# Tuning an antibody against holo-[acyl-carrier-protein] synthase

The target is holo-[acyl-carrier-protein] synthase from Clostridia: MLIGADILDLERIKIIERKKSILCRLFTPLELESTVKLNYREKIITLGSMLAAKEAVAKALGTGFTDTIGTQDIQIIINENGERKIEFLNTAKSFADELGVTEAHLTIDTENKLVVALVALERGFFI

The starting antibody Fv, numbered sequentially along each chain: VH: QVQLTESGPGLVAPSQSLSITCTVSGFSLTEYYVHWVRQPPGKGLEWLVVIYINDDEKYNSALKSRLSISKDNSKSQVFLKMNSLQTDDTAMYYCARDLPFVYWGQGTTLTVSS VL: DIELTQSPATLSVTPGDSVSLSCRASQSVGMFFHWYQQKSHESPRLLIKYISKLESGIPSRFSGSGSGTDFTLSINSVETEDFGMYFCQQAYSVPFTFGGGTKLEIK

Here is the predicted structure of the unmutated complex.
Amino acid sequence: MLIGADILDLERIKIIERKKSILCRLFTPLELESTVKLNYREKIITLGSMLAAKEAVAKALGTGFTDTIGTQDIQIIINENGERKIEFLNTAKSFADELGVTEAHLTIDTENKLVVALVALERGFFI
Amino acid sequence: QVQLTESGPGLVAPSQSLSITCTVSGFSLTEYYVHWVRQPPGKGLEWLVVIYINDDEKYNSALKSRLSISKDNSKSQVFLKMNSLQTDDTAMYYCARDLPFVYWGQGTTLTVSS
Amino acid sequence: DIELTQSPATLSVTPGDSVSLSCRASQSVGMFFHWYQQKSHESPRLLIKYISKLESGIPSRFSGSGSGTDFTLSINSVETEDFGMYFCQQAYSVPFTFGGGTKLEIK
Repeated sequence: MLIGADILDLERIKIIERKKSILCRLFTPLELESTVKLNYREKIITLGSMLAAKEAVAKALGTGFTDTIGTQDIQIIINENGERKIEFLNTAKSFADELGVTEAHLTIDTENKLVVALVALERGFFI
Repeated sequence: QVQLTESGPGLVAPSQSLSITCTVSGFSLTEYYVHWVRQPPGKGLEWLVVIYINDDEKYNSALKSRLSISKDNSKSQVFLKMNSLQTDDTAMYYCARDLPFVYWGQGTTLTVSS
Repeated sequence: DIELTQSPATLSVTPGDSVSLSCRASQSVGMFFHWYQQKSHESPRLLIKYISKLESGIPSRFSGSGSGTDFTLSINSVETEDFGMYFCQQAYSVPFTFGGGTKLEIK
């Protein structure tokens, strides 16, 4: 079991959201598209939740963000019932597979101006 | 089937500019990163640049002032441009997908000679 | 830039010999370390990823080991198809540098 956690101040997200170039660097096109119809408050919380989750995943992988595994390589999918799932892309997918990751669990809690993300990556026994 | 194919001018005079195209098939440039790598004759491999799915770019700092990369997702093409060519830019130029590089093109030779 | 130093530059062997190729990084690269093979007039081919993981389709006589800054590619019982160039690569930080290569040639 690999574990990572991150705490994020939503005021930081308000600053990021104002700069489209930074927003596009931190989030995948799919993640940004998922926020298009949200009101401002919902958008800030959603973006903050995604970024905190990405940072928690990078910590759980043991790498943090590097030139090889960046925020674009860890995608947070929000399905219709609001459930959030981690998707590893590109280099992060290859690295997670090398570590034997079989399941990813994400818990996010928001309180006041803070977002907390907890990530647990299960590693399978190889057959 | 994943394929990458490089095409370029072959022979270029010093001080001119290079434009090489990587045409891809079997995958989308909206889903996978493409890198450029070169190899001077009889020598090792030198990583040049990557373009990400969000069009962000990272360059080999030694060459950054002379390189640019771009892509056209609808044409499935990635473009490498290098300015101020010198004879030591003579090399085989490859495009490659992902990192570590499982998929490589066959390469295209550039000769910089007067 | 992270430098990768490969040794030896040339290794002359007879088929059936077992060999080891060395690559040393100027700083730690974590697990972001890969090996490639390149035969004459061909594109490079990924052999080993993340220090020790064999790429699909690569014969089990190839293996990788190491940690920190020191890495080794081993070939148990070299076959005639193994002759060519071998390159290491770090993928930790830009530029994603390669080593200078080791030529494996028939004695």

Every structure and binding outcome here is a computed prediction, with nothing measured.

1. We begin with heavy-chain I53→R and light-chain K53→F. The isoleucine grazes target Q72, and the lysine rests against target E98. The predicted effect is a probable impairment, so the start remains the working design. The phenylalanine still meets E98, while the arginine only skims target T28, Q72, L89 and N90. Its charge finds no partner, which may be a cost.

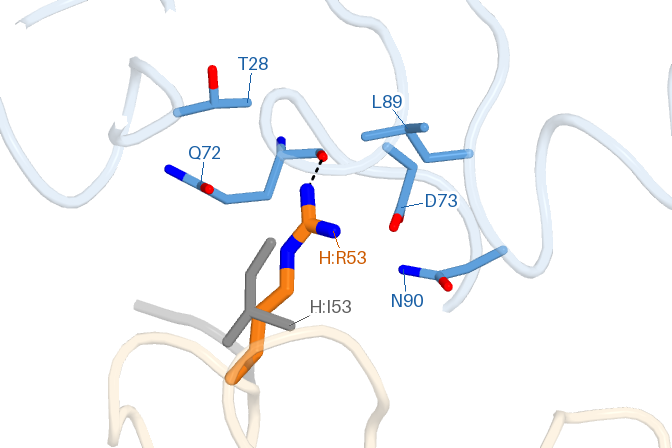
Heavy-chain I53→R near target Q72, L89 and N90, with the old side chain gray, the new one orange and target residues blue. The close-ups each come from a single predicted structure, whose polar contacts are dashed; the text goes by what most predictions agree on, which may be fewer bonds.

2. Next come heavy-chain Y33→N and light-chain F96→H. The tyrosine hydrogen-bonds to target D73 and lies against D73 and N90, while the phenylalanine contacts target D67. The pair spares predicted affinity and is set aside. Both acid contacts disappear, but the asparagine makes a backbone hydrogen bond with N90, and light-chain Y50 bonds to target S94, perhaps compensating.

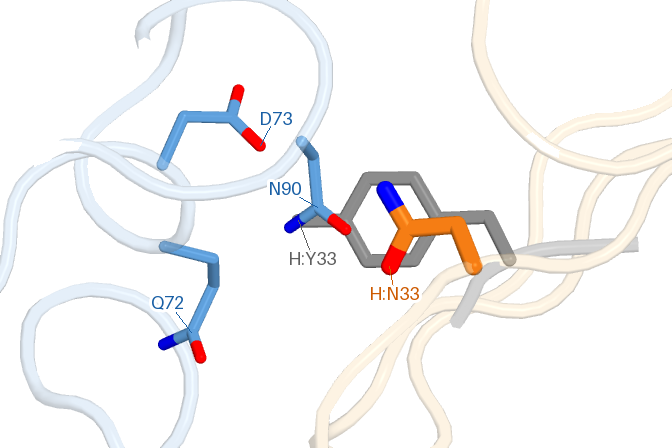
Heavy-chain Y33→N with target Q72, D73 and N90.

3. Heavy-chain I53→R and light-chain K53→F return, joined by light-chain M31→L, whose methionine sits against target F95. Together they likely make a looser binder than the working design, which stands. The arginine now bonds to the backbone of target Q72 and the leucine still meets F95, but light-chain F32 loses touch with that ring. The lost packing may outweigh the new bond.

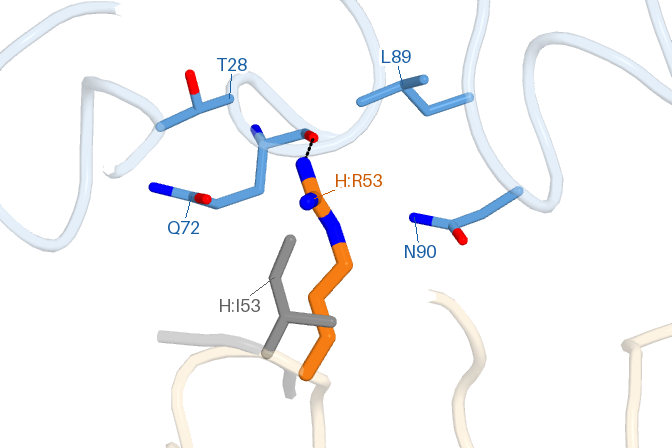
Heavy-chain I53→R with target T28, Q72, L89 and N90.

4. Heavy-chain Y33→F removes the hydroxyl from target D73's partner, and light-chain Y50→A removes a ring lying across target S94, F95 and E98. With both made, recognition is predicted to deteriorate sharply, and we keep neither. No reliable pose emerges. Since asparagine at heavy-chain 33 gave up the D73 bond at little apparent cost, the missing ring is the likelier culprit.

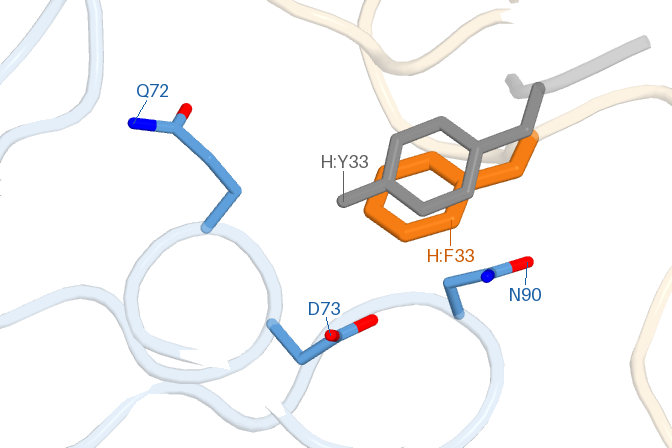
Heavy-chain Y33→F beside target Q72, D73 and N90.

5. Light-chain F32→Y alters a ring nestled among target T63, T68, I69 and F95, while light-chain K53→N shortens target E98's neighbor. The prediction is a probable large impairment, and both are dropped. The antibody has no dependable placement. A hydroxyl may fit poorly in that largely nonpolar pocket, though the asparagine could also contribute.

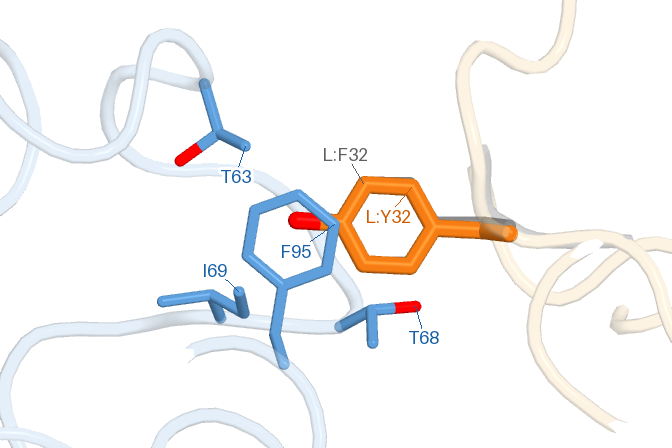
Light-chain F32→Y, laid onto the earlier design's pose, among target T63, T68, I69 and F95.

6. Heavy-chain Y52→N and light-chain S93→D replace residues that brush target D67, and light-chain F32→L replaces the pocket ring. These mutations severely compromise predicted affinity and are discarded. The modelled binding mode is uncertain, but leucine may underfill the pocket, and the new aspartate could repel D67.

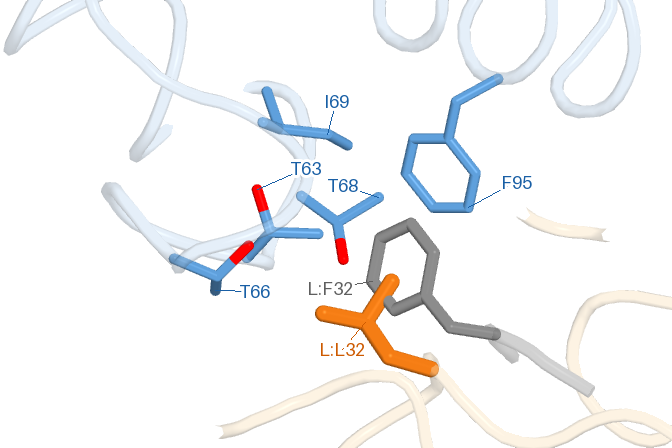
Light-chain F32→L with target T63, T66, T68, I69 and F95.

7. Heavy-chain Y33→W enlarges the ring beside target D73 and N90, and light-chain F96→L trims the one on target D67. The result is likely neither tighter nor looser, so the working design stays. The pose shifts: tryptophan settles on target N90 and T91, and heavy-chain Y52 and I53 engage N90. Meanwhile heavy-chain N54 leaves target C24 and Q72, and light-chain F32 leaves target T68. Gains and losses seem to cancel.

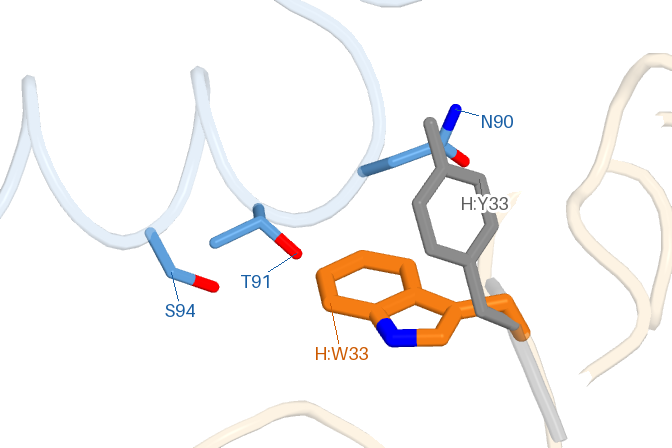
Heavy-chain Y33→W near target N90, T91 and S94, with the old binder laid onto the new pose.

8. Light-chain F32→G empties the pocket by target T68 and I69, and light-chain Y50→F removes a hydroxyl near target S94, F95 and E98. Should both be made, recognition is expected to deteriorate greatly, so neither stays. The complex cannot be modelled with confidence. Losing a whole side chain seems the bigger insult, though the two effects are inseparable here.

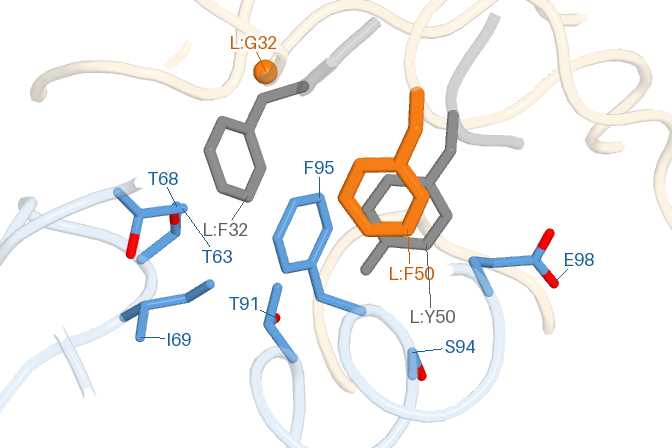
Light-chain F32→G and Y50→F with target T63, T68, I69, S94, F95 and E98.

9. This trial combines heavy-chain E31→L, heavy-chain N54→D and light-chain K53→R. The glutamate grazes target N90, the asparagine bonds to target C24's backbone and contacts Q72, and the lysine meets target E98. A large impairment is predicted, and all three are rejected. No trustworthy pose is available to explain it, although aspartate cannot donate a hydrogen bond as asparagine can.

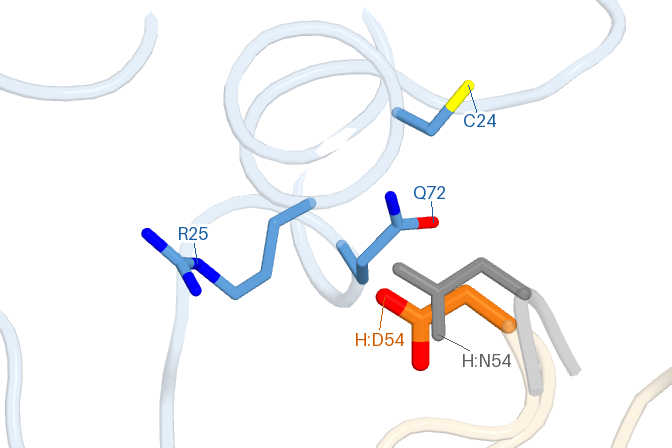
Heavy-chain N54→D beside target C24, R25 and Q72.

10. Heavy-chain Y33→R changes target D73's partner, and heavy-chain L99→P changes a residue in faint contact with target T68 and T91. The pair boosts predicted affinity and enters the working design. Arginine forms a salt bridge with D73 and hydrogen-bonds to T91 and the T68 backbone. Heavy-chain D98 now meets T91 and light-chain Y92 engages target T66 and D67, though light-chain F32 leaves target F95. A long, positive hydrogen-bond donor plausibly suits this acidic, polar patch, and proline may help by shaping its loop.

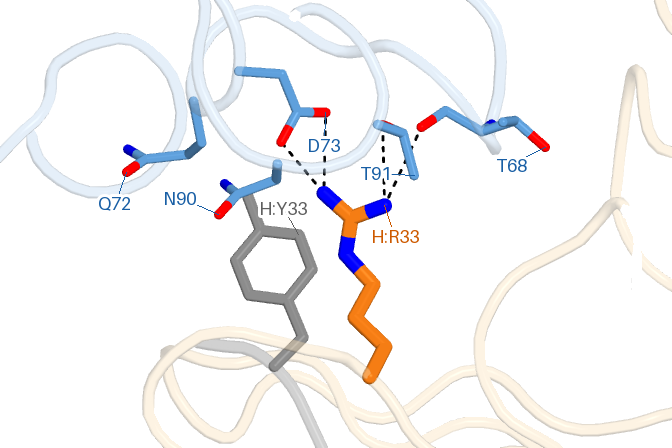
Heavy-chain Y33→R among target T68, D73, N90 and T91.

11. Light-chain K53→F, beside target E98, is now paired with light-chain Y92→H. The tyrosine leans on target T66 and shares a backbone-to-backbone hydrogen bond with target D67. Together they likely make a tighter binder, and both carry forward. The new residues keep the same partners, so contacts do not explain the gain. The earlier setbacks with K53→F may reflect its companions or the older background.

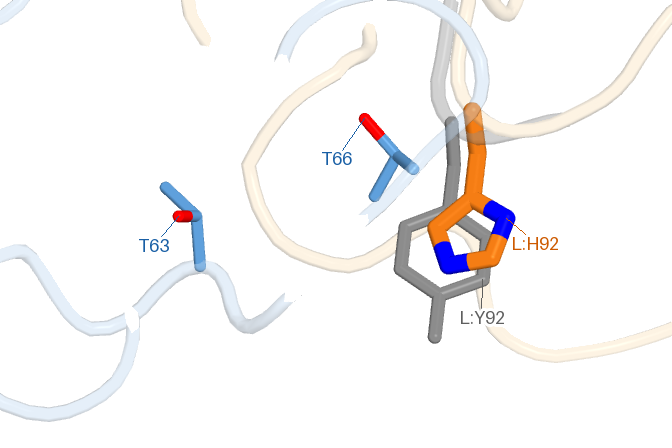
Light-chain Y92→H with target T63 and T66.

12. We revisit heavy-chain I53→R, where isoleucine now rests on target N90, with light-chain M31→L, where methionine meets target F95. Recognition is predicted to continue about unaltered, and neither is adopted. The arginine only skims target Q72, L89 and N90, and the leucine brushes target G62, T63 and F95. Such glancing contacts probably add little.

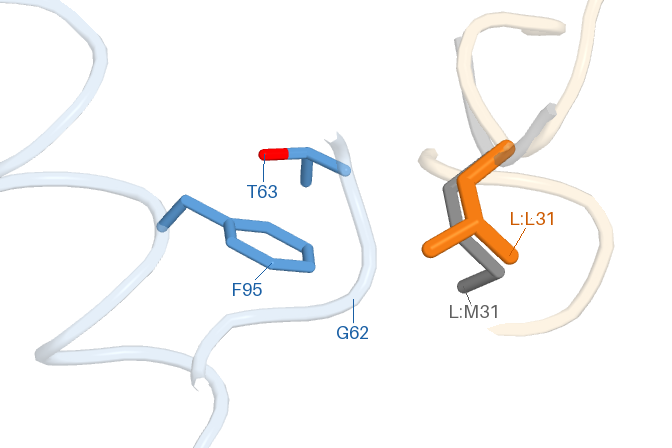
Light-chain M31→L near target G62, T63 and F95.

13. Heavy-chain N54→Y and D56→N accompany light-chain M31→L. The asparagine now only grazes target C24 and Q72, the aspartate grazes target R25, and the methionine contacts target F95. This is a probable improvement in predicted binding, and all three join the working design. Tyrosine lies against target P29 and Q72, the new asparagine has no lasting contact, and leucine holds F95. Aromatic rings pack well on proline, making tyrosine a plausible but unproven source of the gain.

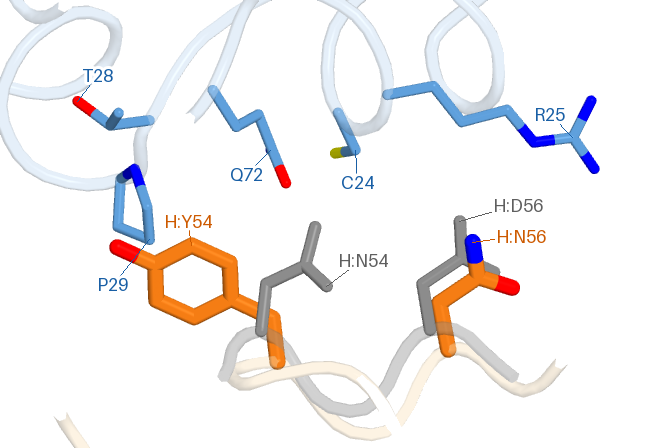
Heavy-chain N54→Y and D56→N with target C24, R25, P29 and Q72.

14. Light-chain F32→L shrinks the side chain touching target T63, T66, T68 and I69, and light-chain F96→Y adds a hydroxyl beside target D67. The pair compromises predicted affinity and is left out. Tyrosine hydrogen-bonds to T68 and the backbone of D67 and T68, but leucine reaches only T68. The new bonds apparently cannot pay for a poorly filled pocket.

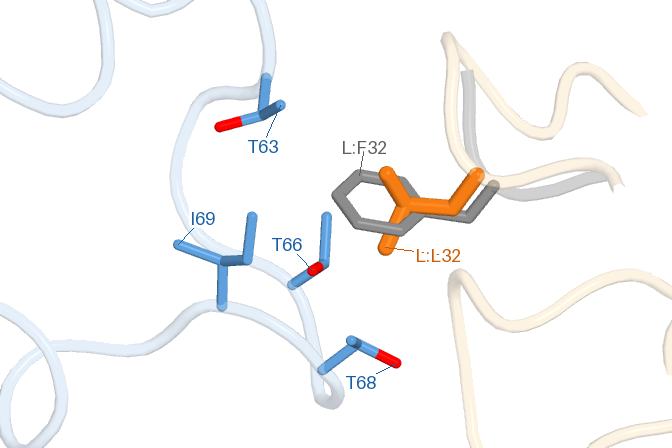
Light-chain F32→L among target T63, T66, T68 and I69.

15. Heavy-chain Y54→M replaces the ring on target P29 and Q72, heavy-chain K58→A removes a salt bridge to target D67, and light-chain F96→K replaces another D67 contact. They likely make a far looser binder, and the working design stands. No convincing pose is found. Removing three established contacts at once may be more than a relocated positive charge can offset.

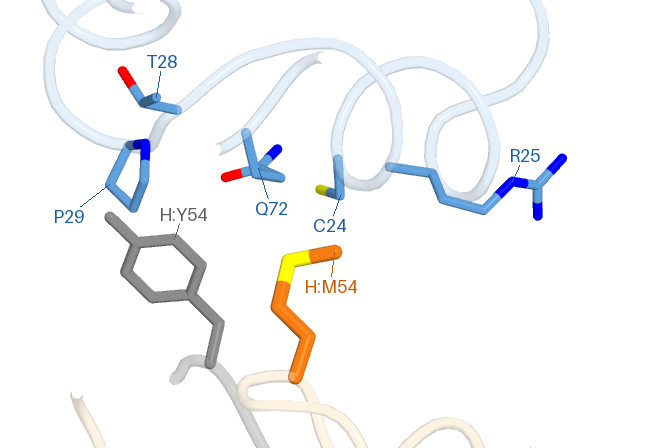
Heavy-chain Y54→M near target C24, R25, P29 and Q72.

The best design is the one from trial 13, predicted to bind far better than the start and with a confidently modelled interface. It carries heavy-chain Y33→R, N54→Y, D56→N and L99→P, plus light-chain M31→L, K53→F and Y92→H.

Its sequence is: VH: QVQLTESGPGLVAPSQSLSITCTVSGFSLTEYRVHWVRQPPGKGLEWLVVIYIYDNEKYNSALKSRLSISKDNSKSQVFLKMNSLQTDDTAMYYCARDPPFVYWGQGTTLTVSS VL: DIELTQSPATLSVTPGDSVSLSCRASQSVGLFFHWYQQKSHESPRLLIKYISFLESGIPSRFSGSGSGTDFTLSINSVETEDFGMYFCQQAHSVPFTFGGGTKLEIK

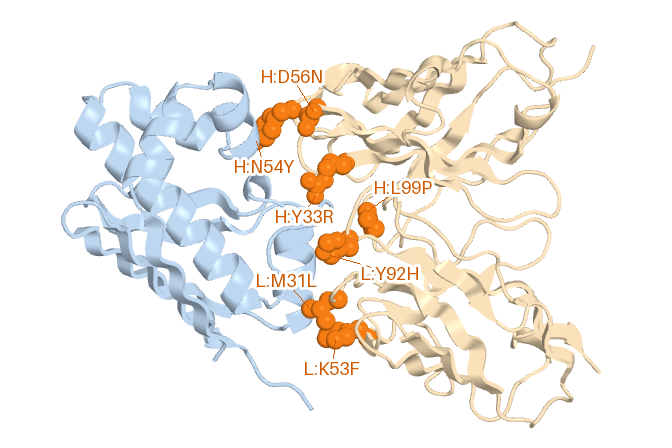
The final complex, with the target pale blue, the binder pale orange and side chains that differ from the start as orange spheres.

So what does this target want? The predictions favor positive partners for its acids: heavy-chain R33 for target D73, heavy-chain K58 for target D67 and light-chain K49 for target E98. The target's T66–T68 loop also takes backbone hydrogen bonds involving light-chain A91, H92 and V94 and heavy-chain R33 and Y52.

Elsewhere, they favor rings and nonpolar bulk. Light-chain F32 fills the pocket of target T63, T66, T68 and I69. Light-chain L31 and Y50 cover target F95, light-chain F53 lies on target E98 and L99, and heavy-chain Y54 meets target P29 and Q72. Light-chain 96 looks more forgiving, having accepted histidine and leucine.

The predictions discourage replacing light-chain F32 or Y50, since every variant that did so fared worse, and arginine at heavy-chain 53 never featured in a gain. Because mutations always came in groups, these preferences remain inferences about each position.